The surface covered by the binder was a largely helical face of a bacterial stress-response A/B barrel domain-containing protein. It combined a hydrophobic patch, a cluster of arginines and glutamates, and a glycine-rich stretch. The binder was a nanobody of 120 residues. Every structure and every verdict on binding here came from computation, and none from experiment.

The target sequence was: MVRHVVMWRLKEDAGGKGRKEYAAMLAGELEGLGGLIPGILSIQAGVDHGCPGEGFDLVLVSDFPDWDALEAYQLHPEHERVRALVAGAAASRAVVDYQIS

The starting nanobody was: QVQLQESGGGSVQAGGSLRLSCVASGSTSSIRSMDWYRQAPGKQRELVAGILSVGFTYYGDFVKGRFTISRDNAKNTVYLQMDSLKPEDTAVYYCAARIRLGKGSVRAYWGHGTQVTVSS

The two are predicted to dock like this:
Amino acid sequence: MVRHVVMWRLKEDAGGKGRKEYAAMLAGELEGLGGLIPGILSIQAGVDHGCPGEGFDLVLVSDFPDWDALEAYQLHPEHERVRALVAGAAASRAVVDYQIS
Amino acid sequence: QVQLQESGGGSVQAGGSLRLSCVASGSTSSIRSMDWYRQAPGKQRELVAGILSVGFTYYGDFVKGRFTISRDNAKNTVYLQMDSLKPEDTAVYYCAARIRLGKGSVRAYWGHGTQVTVSS
Repeated sequence: MVRHVVMWRLKEDAGGKGRKEYAAMLAGELEGLGGLIPGILSIQAGVDHGCPGEGFDLVLVSDFPDWDALEAYQLHPEHERVRALVAGAAASRAVVDYQIS
Repeated sequence: QVQLQESGGGSVQAGGSLRLSCVASGSTSSIRSMDWYRQAPGKQRELVAGILSVGFTYYGDFVKGRFTISRDNAKNTVYLQMDSLKPEDTAVYYCAARIRLGKGSVRAYWGHGTQVTVSS
């Protein structure tokens, strides 16, 4: 089983809305991929509760059966759409992919 | 349920322009986004452009400012203005809508596609 963790820091004025409101919208789009892309074992997105500053604003935690399933997910047209949507709002991105069990 | 009908496809010379339309009907009040994808023979379907119900727009990387998505809420219609067309833009263009189902679930509905052919 493979775990895919991604974090984003959003731009201060992303989309003309507050950062937390925009992060919540993006979290909804990310979690929606669970119903749109086959092969995802679990998918959760969260908005950071803490103060702005040194932290990130948005996190994705997702699990896949294997590395091939993760690759298929990342190449999926629905993932491309959400990636394009987040790229418009993100100032930075960090990713960790690792095997669990 | 939502039904999507594309129109405006056709043949055009390189450098020309086309405007695609997609009309949504049925249970349209729950639409979260409407988008355009395209698929050329032997290639994977790829994002062209999209617009969220709140008005935020986004584009595929290849677009590079050549295409513009817009929406007319009164007509439940999204438009794709395609300018500076190139032969590599030849594809079937599909409209998609994403509907909120509750408990965070989302479902996609797809149109049947409209052919765009760009000649050199």

Residues were numbered sequentially along each chain, without an antibody numbering scheme. A script chose the swaps, always in the binder, and each mutant was built from and compared with the incumbent, the best design up to that point. The residues that a binder position is said to touch belong to the target.

The first mutant changed leucine 52 to serine, valine 54 to lysine and phenylalanine 56 to threonine, all in CDR2. Leu52 had packed against the target's Met25 and Leu85, Phe56 had rested on Tyr22 and Leu85, and Val54 had grazed Met25. Following these swaps, the complex was predicted to be far less stable, and no reliable pose emerged. Covering a hydrophobic patch with polar side chains was probably costly, although no single swap could be blamed.

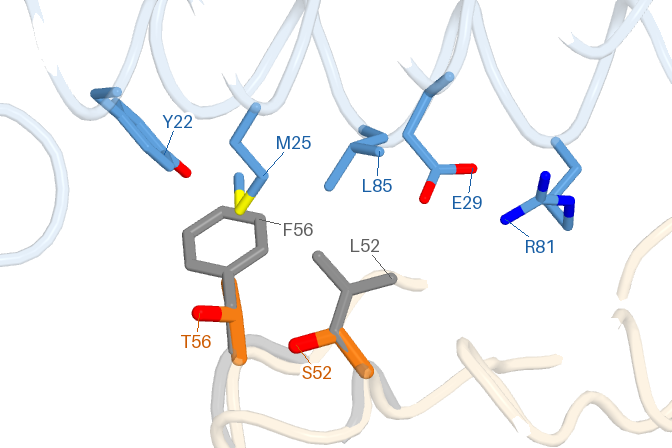
Leucine 52 to serine and phenylalanine 56 to threonine, overlaid on the earlier pose near Tyr22, Met25 and Leu85, with old side chains gray, new ones orange and target residues blue. These views use one predicted model apiece and draw its polar contacts as dashes; the discussion ignores those that don't recur across predictions.

The next mutant combined serine 33 to isoleucine in CDR1, tyrosine 59 to phenylalanine in CDR2 and valine 106 to lysine in CDR3. Ser33 and Tyr59 had only brushed Arg81 and Ala84, respectively, whereas Val106 had packed on Gly32. With these swaps made, modelled binding went down sharply, and the binder could not be placed with confidence. Burying a lysine's charge against the target's helix was one possible cause among the three.

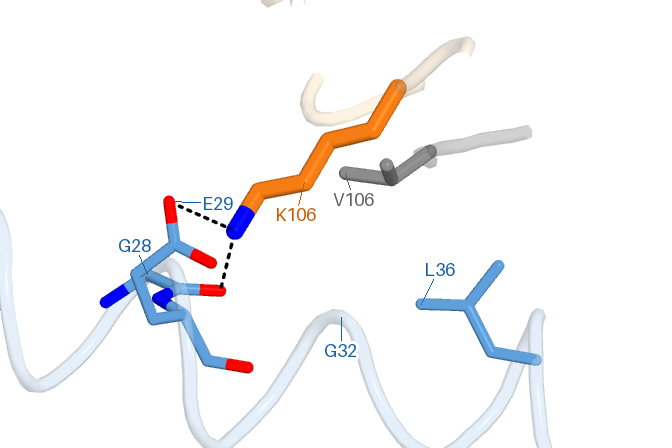
Valine 106 to lysine, beside the target's Gly28, Glu29, Gly32 and Leu36.

Leucine 52 to tyrosine, made alone, put an aromatic ring in place of the side chain lying on Met25 and Leu85. The predicted change in binding was a decrease. The pose became uncertain, perhaps because the rigid ring and its hydroxyl did not fit the space that leucine had filled.

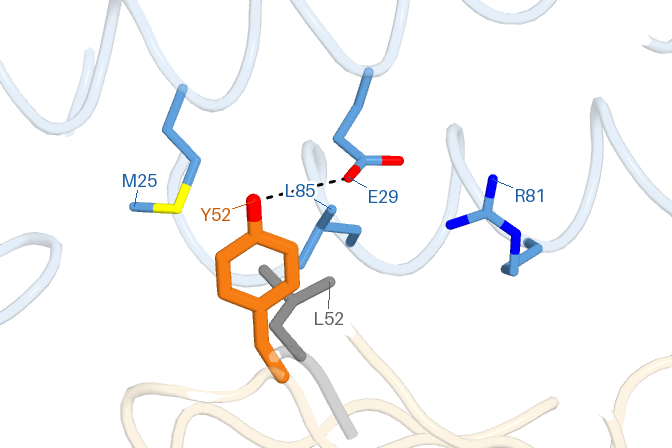
Leucine 52 to tyrosine, with the target's Met25, Glu29, Arg81 and Leu85.

Tyrosine 58 to isoleucine altered a CDR2 residue that had hydrogen-bonded to Arg81 and packed against Arg81, Ala84 and Leu85. Afterwards the computed complex was much less stable and lacked a dependable pose. Isoleucine has neither a hydroxyl nor a broad flat face, so hydrophobicity alone seemed insufficient here.

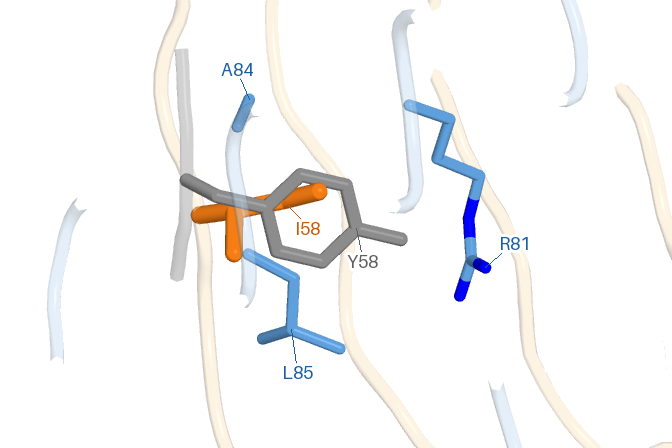
Tyrosine 58 to isoleucine, with the target's Arg81, Ala84 and Leu85.

Serine 33 to arginine lengthened a side chain that had made only glancing contact with Arg81. When this swap was made, expected binding fell steeply, and the binder found no clear position. A bulky cation next to the target's own arginine probably brought both crowding and repulsion.

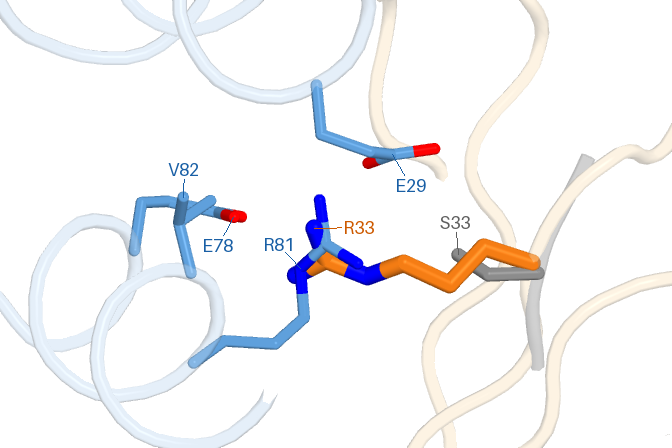
Serine 33 to arginine, overlaid on the earlier pose near the target's Glu29, Glu78, Arg81 and Val82.

Serine 33 to proline was then joined with leucine 52 to phenylalanine and arginine 98 to leucine. Ser33 had bordered Arg81, and Leu52 had covered Met25 and Leu85. Arg98, in CDR3, had formed a salt bridge with Glu78 and packed on Arg81 despite their like charges. The computed effect was a large decrease in binding, with no trustworthy pose. Leucine could not have kept the salt bridge, but a constrained CDR1 backbone or a ring at position 52 might equally have been responsible.

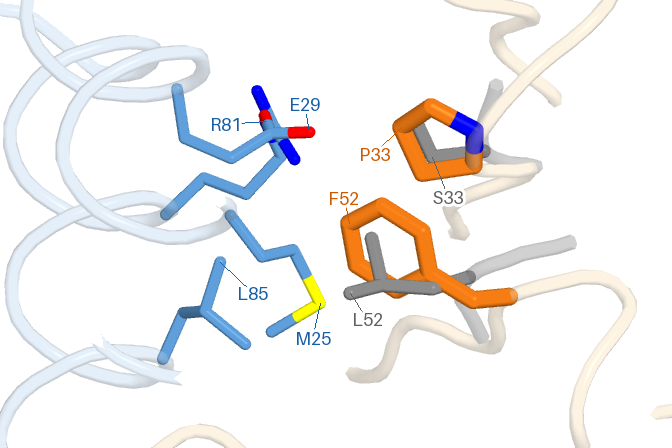
Leucine 52 to phenylalanine and serine 33 to proline, overlaid on the earlier pose near the target's Met25, Glu29, Arg81 and Leu85.

Leucine 52 to glycine removed the side chain that had spanned Met25 and Leu85. Following this swap, the modelled complex was far less stable and its arrangement unresolved. Glycine presumably left the patch uncovered and may also have loosened CDR2.

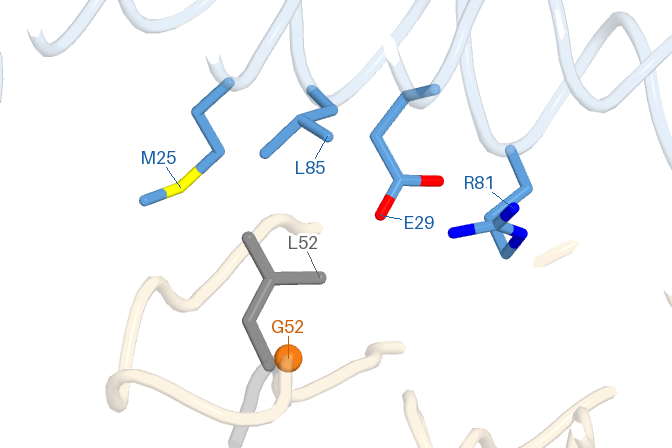
Leucine 52 to glycine, with the target's Met25, Glu29, Arg81 and Leu85.

Another mutant carried aspartate 35 to glycine, leucine 52 to threonine and arginine 98 to phenylalanine. Asp35, in CDR1, had lightly touched Arg81, Leu52 had lain on Met25 and Leu85, and Arg98 had paired with Glu78. With all three in place, predicted binding dropped greatly, and no convincing pose was found. Charged partners and hydrophobic cover were given up together, so their contributions could not be separated.

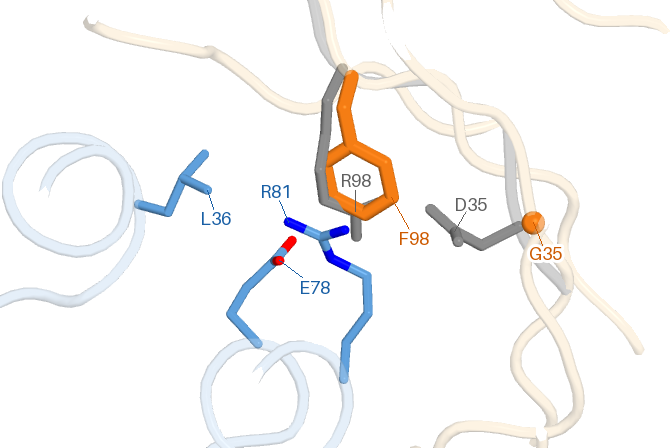
Arginine 98 to phenylalanine and aspartate 35 to glycine, overlaid on the earlier pose near the target's Leu36, Glu78 and Arg81.

Leucine 52 to isoleucine kept the size of the residue touching Met25 and Leu85 but moved its branch point toward the backbone. The expected change in binding was a decrease, and the placement was again doubtful. That even an isomer fell short suggested that shape mattered here as well as hydrophobicity.

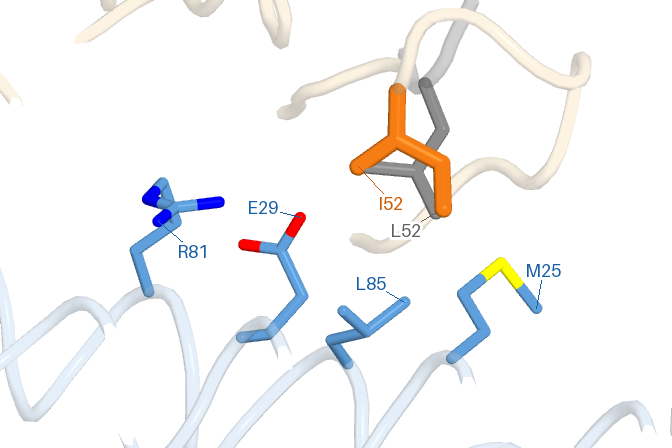
Leucine 52 to isoleucine, with the target's Met25, Glu29, Arg81 and Leu85.

Phenylalanine 56 to isoleucine replaced the ring that had rested on Tyr22 and Leu85. Following this swap, the complex was predicted to be more stable, and the mutant became the incumbent. Ile56 kept the contact with Tyr22 and packed on Met25 instead of Leu85. A compact aliphatic side chain apparently suited this part of the patch, while the binder's Leu52 and Tyr58 still covered Leu85.

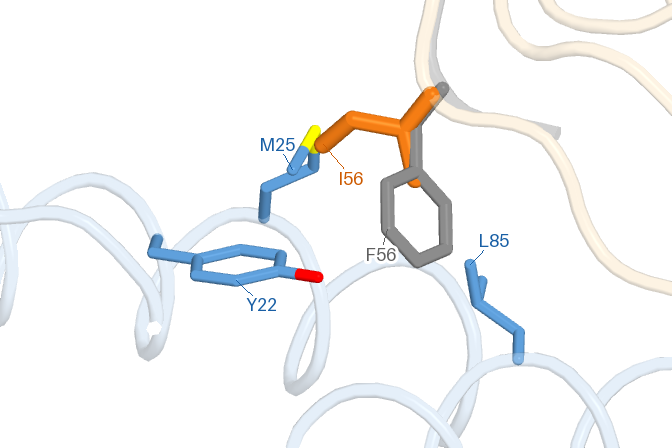
Phenylalanine 56 to isoleucine, with the target's Tyr22, Met25 and Leu85.

Arginine 32 to tyrosine, tyrosine 58 to glutamine and alanine 108 to isoleucine came next. In the incumbent, Arg32 of CDR1 had formed a salt bridge with Glu29, Tyr58 had hydrogen-bonded to Arg81 and packed on it and Leu85, and Ala108 of CDR3 had skimmed Leu36 and Glu78. With these swaps, computed binding went far down, leaving no credible pose. Loss of the Tyr58 ring was a plausible cause, given the earlier isoleucine result, but it was not isolated here.

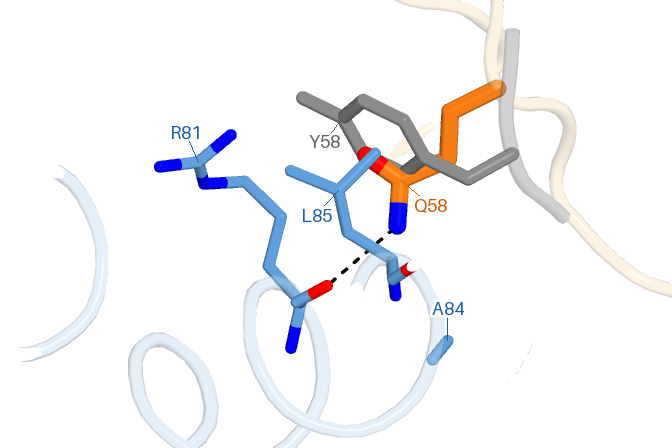
Tyrosine 58 to glutamine, with the target's Arg81, Ala84 and Leu85.

Glycine 104 to threonine added a side chain at a CDR3 position that had scarcely met the target's Gly32. The modelled change in binding was an increase, and the swap was kept. Thr104 packed on Glu31, while the binder's framework residue Tyr37 lost its packing on Arg81. The added contact, and perhaps a less flexible loop, seemed to outweigh that loss.

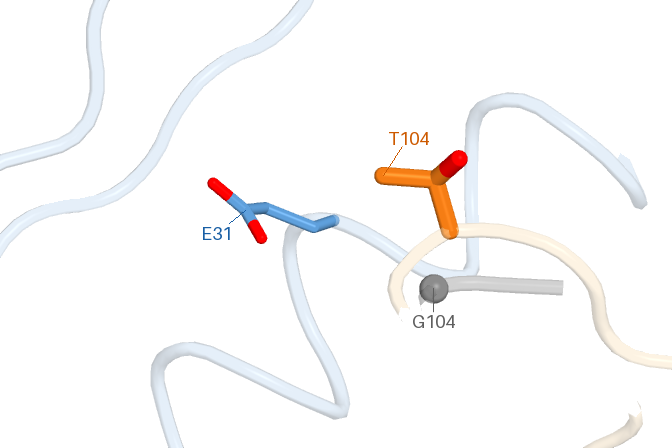
Glycine 104 to threonine, with the target's Glu31.

Leucine 52 to valine shortened the side chain bridging Met25 and Leu85. After this swap, the complex was expected to be less stable. Val52 still packed on Leu85 but no longer on Met25. Together with the other substitutions here, this suggested that leucine had the reach and shape needed to engage both.

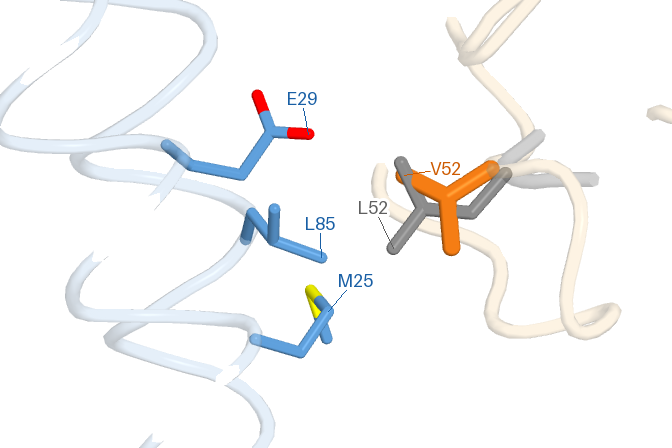
Leucine 52 to valine, with the target's Met25, Glu29 and Leu85.

Alanine 108 to valine enlarged a residue in marginal contact with Leu36 and Glu78. When it was made, predicted binding went up, giving a new incumbent. Val108 touched those residues no more firmly, but the binder's Ser33 gained a hydrogen bond to Arg81 and its Asp35 gained a salt bridge to the same residue. The benefit was therefore probably indirect, perhaps a small shift in how the binder sat.

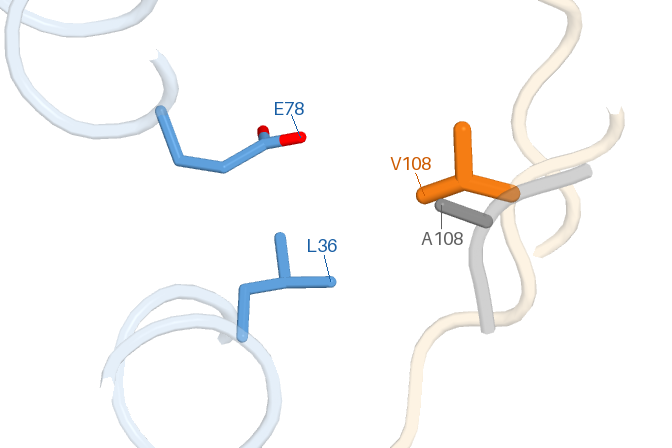
Alanine 108 to valine, with the target's Leu36 and Glu78.

Arginine 100 to methionine, lysine 103 to proline and serine 105 to asparagine were combined in CDR3. Arg100 had packed on Gly28 and hydrogen-bonded to its backbone, Lys103 had brushed Gly28, Glu31 and Gly32, and Ser105 had made no lasting contact. The computed result was a decrease in binding. Met100 merely grazed Gly28, Pro103 touched Glu31 and Gly32 lightly, and Asn105 found no steady partner. The bonds from the binder's Ser33 and Asp35 to Arg81 also disappeared. Methionine's inability to replace the arginine's hydrogen bond was one possible explanation.

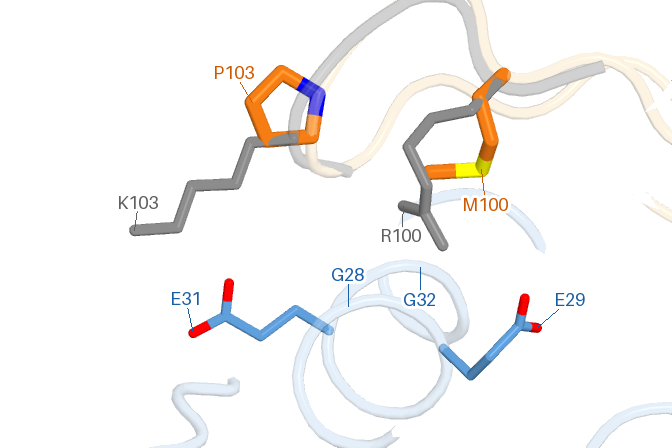
Arginine 100 to methionine and lysine 103 to proline, with the target's Gly28, Glu29, Glu31 and Gly32.

Lysine 103 to proline and serine 105 to asparagine were next paired with arginine 32 to asparagine. By this stage the binder's Arg32, like Ser105, had no steady partner, and Lys103 had only its light contacts around Glu31. Following these swaps, the modelled complex was more stable, and all three were carried forward. Pro103 formed a backbone-to-backbone hydrogen bond with the target's Gly32, and the binder's Thr104 gained packing on Gly34, while neither asparagine made a lasting contact. Proline may have settled the loop against the glycine-rich helix, though the credit belonged to the set. The contrast with the preceding mutant also pointed to the value of keeping Arg100, with the caveat that position 32 differed too.

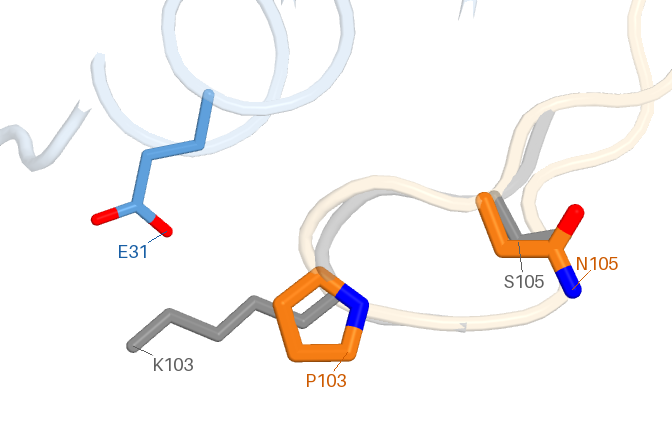
Lysine 103 to proline and serine 105 to asparagine, with the target's Glu31.

Valine 106 to alanine trimmed a side chain that had packed on Gly32 and Leu36. With this swap, expected binding went down. Ala106 barely reached Leu36, Pro103 lost its backbone bond to Gly32, and Thr104 lost its packing on Gly34. A new salt bridge from the binder's Arg100 to Glu29 did not compensate. Valine's hydrophobic bulk seemed to brace the loop against the target.

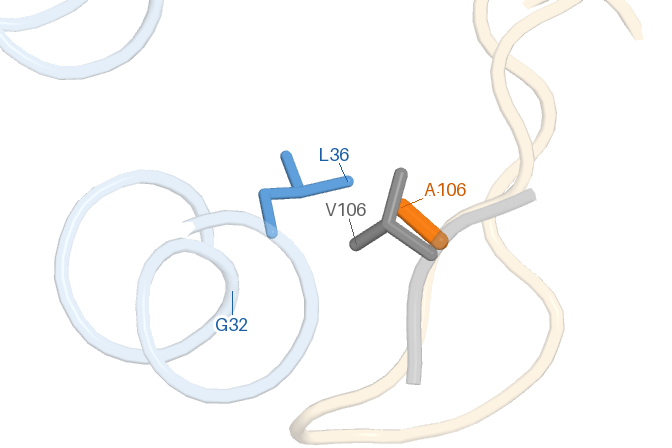
Valine 106 to alanine, with the target's Gly32 and Leu36.

Proline 103 to serine changed the residue whose backbone had bonded to the target's Gly32. The prediction was essentially no change in binding, so the incumbent stayed. Ser103 hydrogen-bonded to Glu31 instead. One polar contact apparently stood in for another, which implied that proline was not essential.

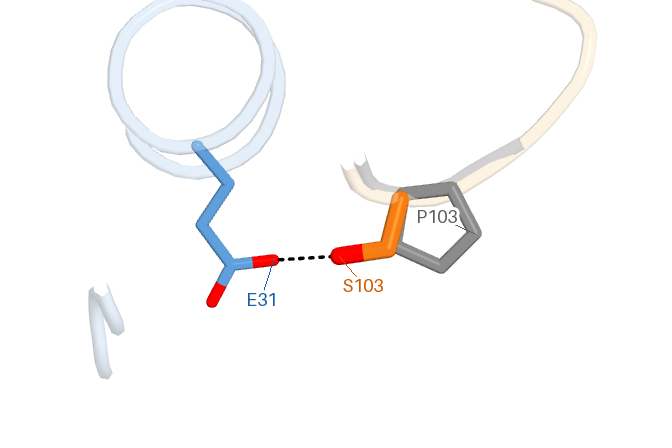
Proline 103 to serine, with the target's Glu31.

A further mutant combined arginine 100 to histidine, proline 103 to arginine and threonine 104 to arginine. Arg100 and Pro103 had bonded to the backbones of Gly28 and Gly32, respectively, while Thr104 had packed on Glu31 and Gly34 and shared a backbone hydrogen bond with Gly35. Following these swaps, the complex was predicted to be about equally stable, and the incumbent was retained. His100 packed on Glu29, Arg103 packed on Glu31 and formed a salt bridge with it, and Arg104 reached Ile43, packing on it and bonding to its backbone. The new contacts appeared to balance those surrendered.

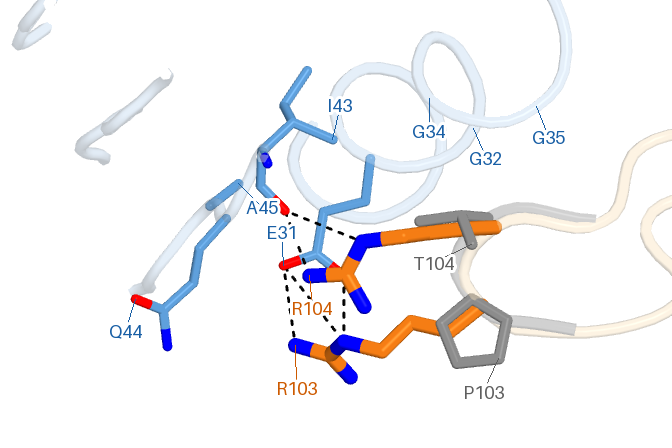
Threonine 104 to arginine and proline 103 to arginine, with the target's Glu31, Gly32, Gly34, Gly35 and Ile43.

The best design overall thus carried arginine 32 to asparagine, phenylalanine 56 to isoleucine, lysine 103 to proline, glycine 104 to threonine, serine 105 to asparagine and alanine 108 to valine. It was predicted to bind far better than the starting nanobody, and its interface was modelled with confidence.

Its sequence was: QVQLQESGGGSVQAGGSLRLSCVASGSTSSINSMDWYRQAPGKQRELVAGILSVGITYYGDFVKGRFTISRDNAKNTVYLQMDSLKPEDTAVYYCAARIRLGPTNVRVYWGHGTQVTVSS

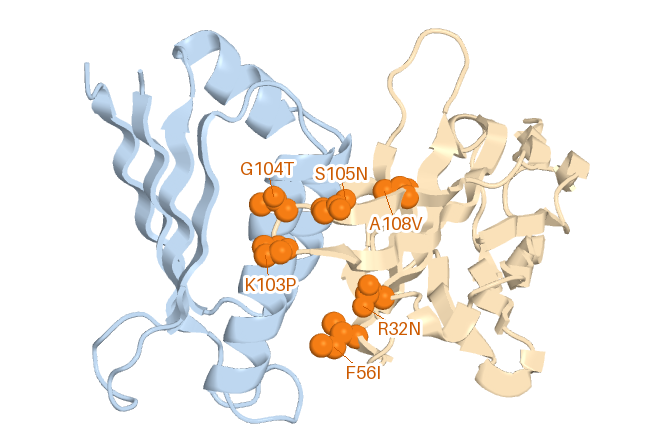
The final complex, with the target pale blue, the binder pale orange and the side chains that differ from the start shown as orange spheres.

Taken together, the predictions favored closely fitted hydrophobic cover for the target's Tyr22, Met25 and Leu85, supplied by leucine at binder position 52 and isoleucine at 56. Around Arg81 they favored tyrosine at 58, with Ser33 and Asp35 as polar partners and Arg98 paired with Glu78. Valine at 108 seemed to assist indirectly. The binder's framework also contributed, although it was never varied: Tyr37 and Gln44 lay on Pro77, Leu47 lay on Glu80 and Arg81, and Asp61 paired with Arg83.

Along the glycine-rich helix, the predictions favored valine at binder position 106, threonine over glycine at 104, and hydrogen bonds to the target's backbone, as made by Arg100, Pro103 and Thr104. Positions 100, 103 and 104 nevertheless tolerated alternatives that made replacement contacts. The predictions argued against any tested replacement of Leu52 or Tyr58, against arginine at 33 beside the target's Arg81, and against shrinking Val106. Less certainly, because the evidence came from combined swaps, they also discouraged polar residues over the hydrophobic patch and the loss of the positive charge at 98.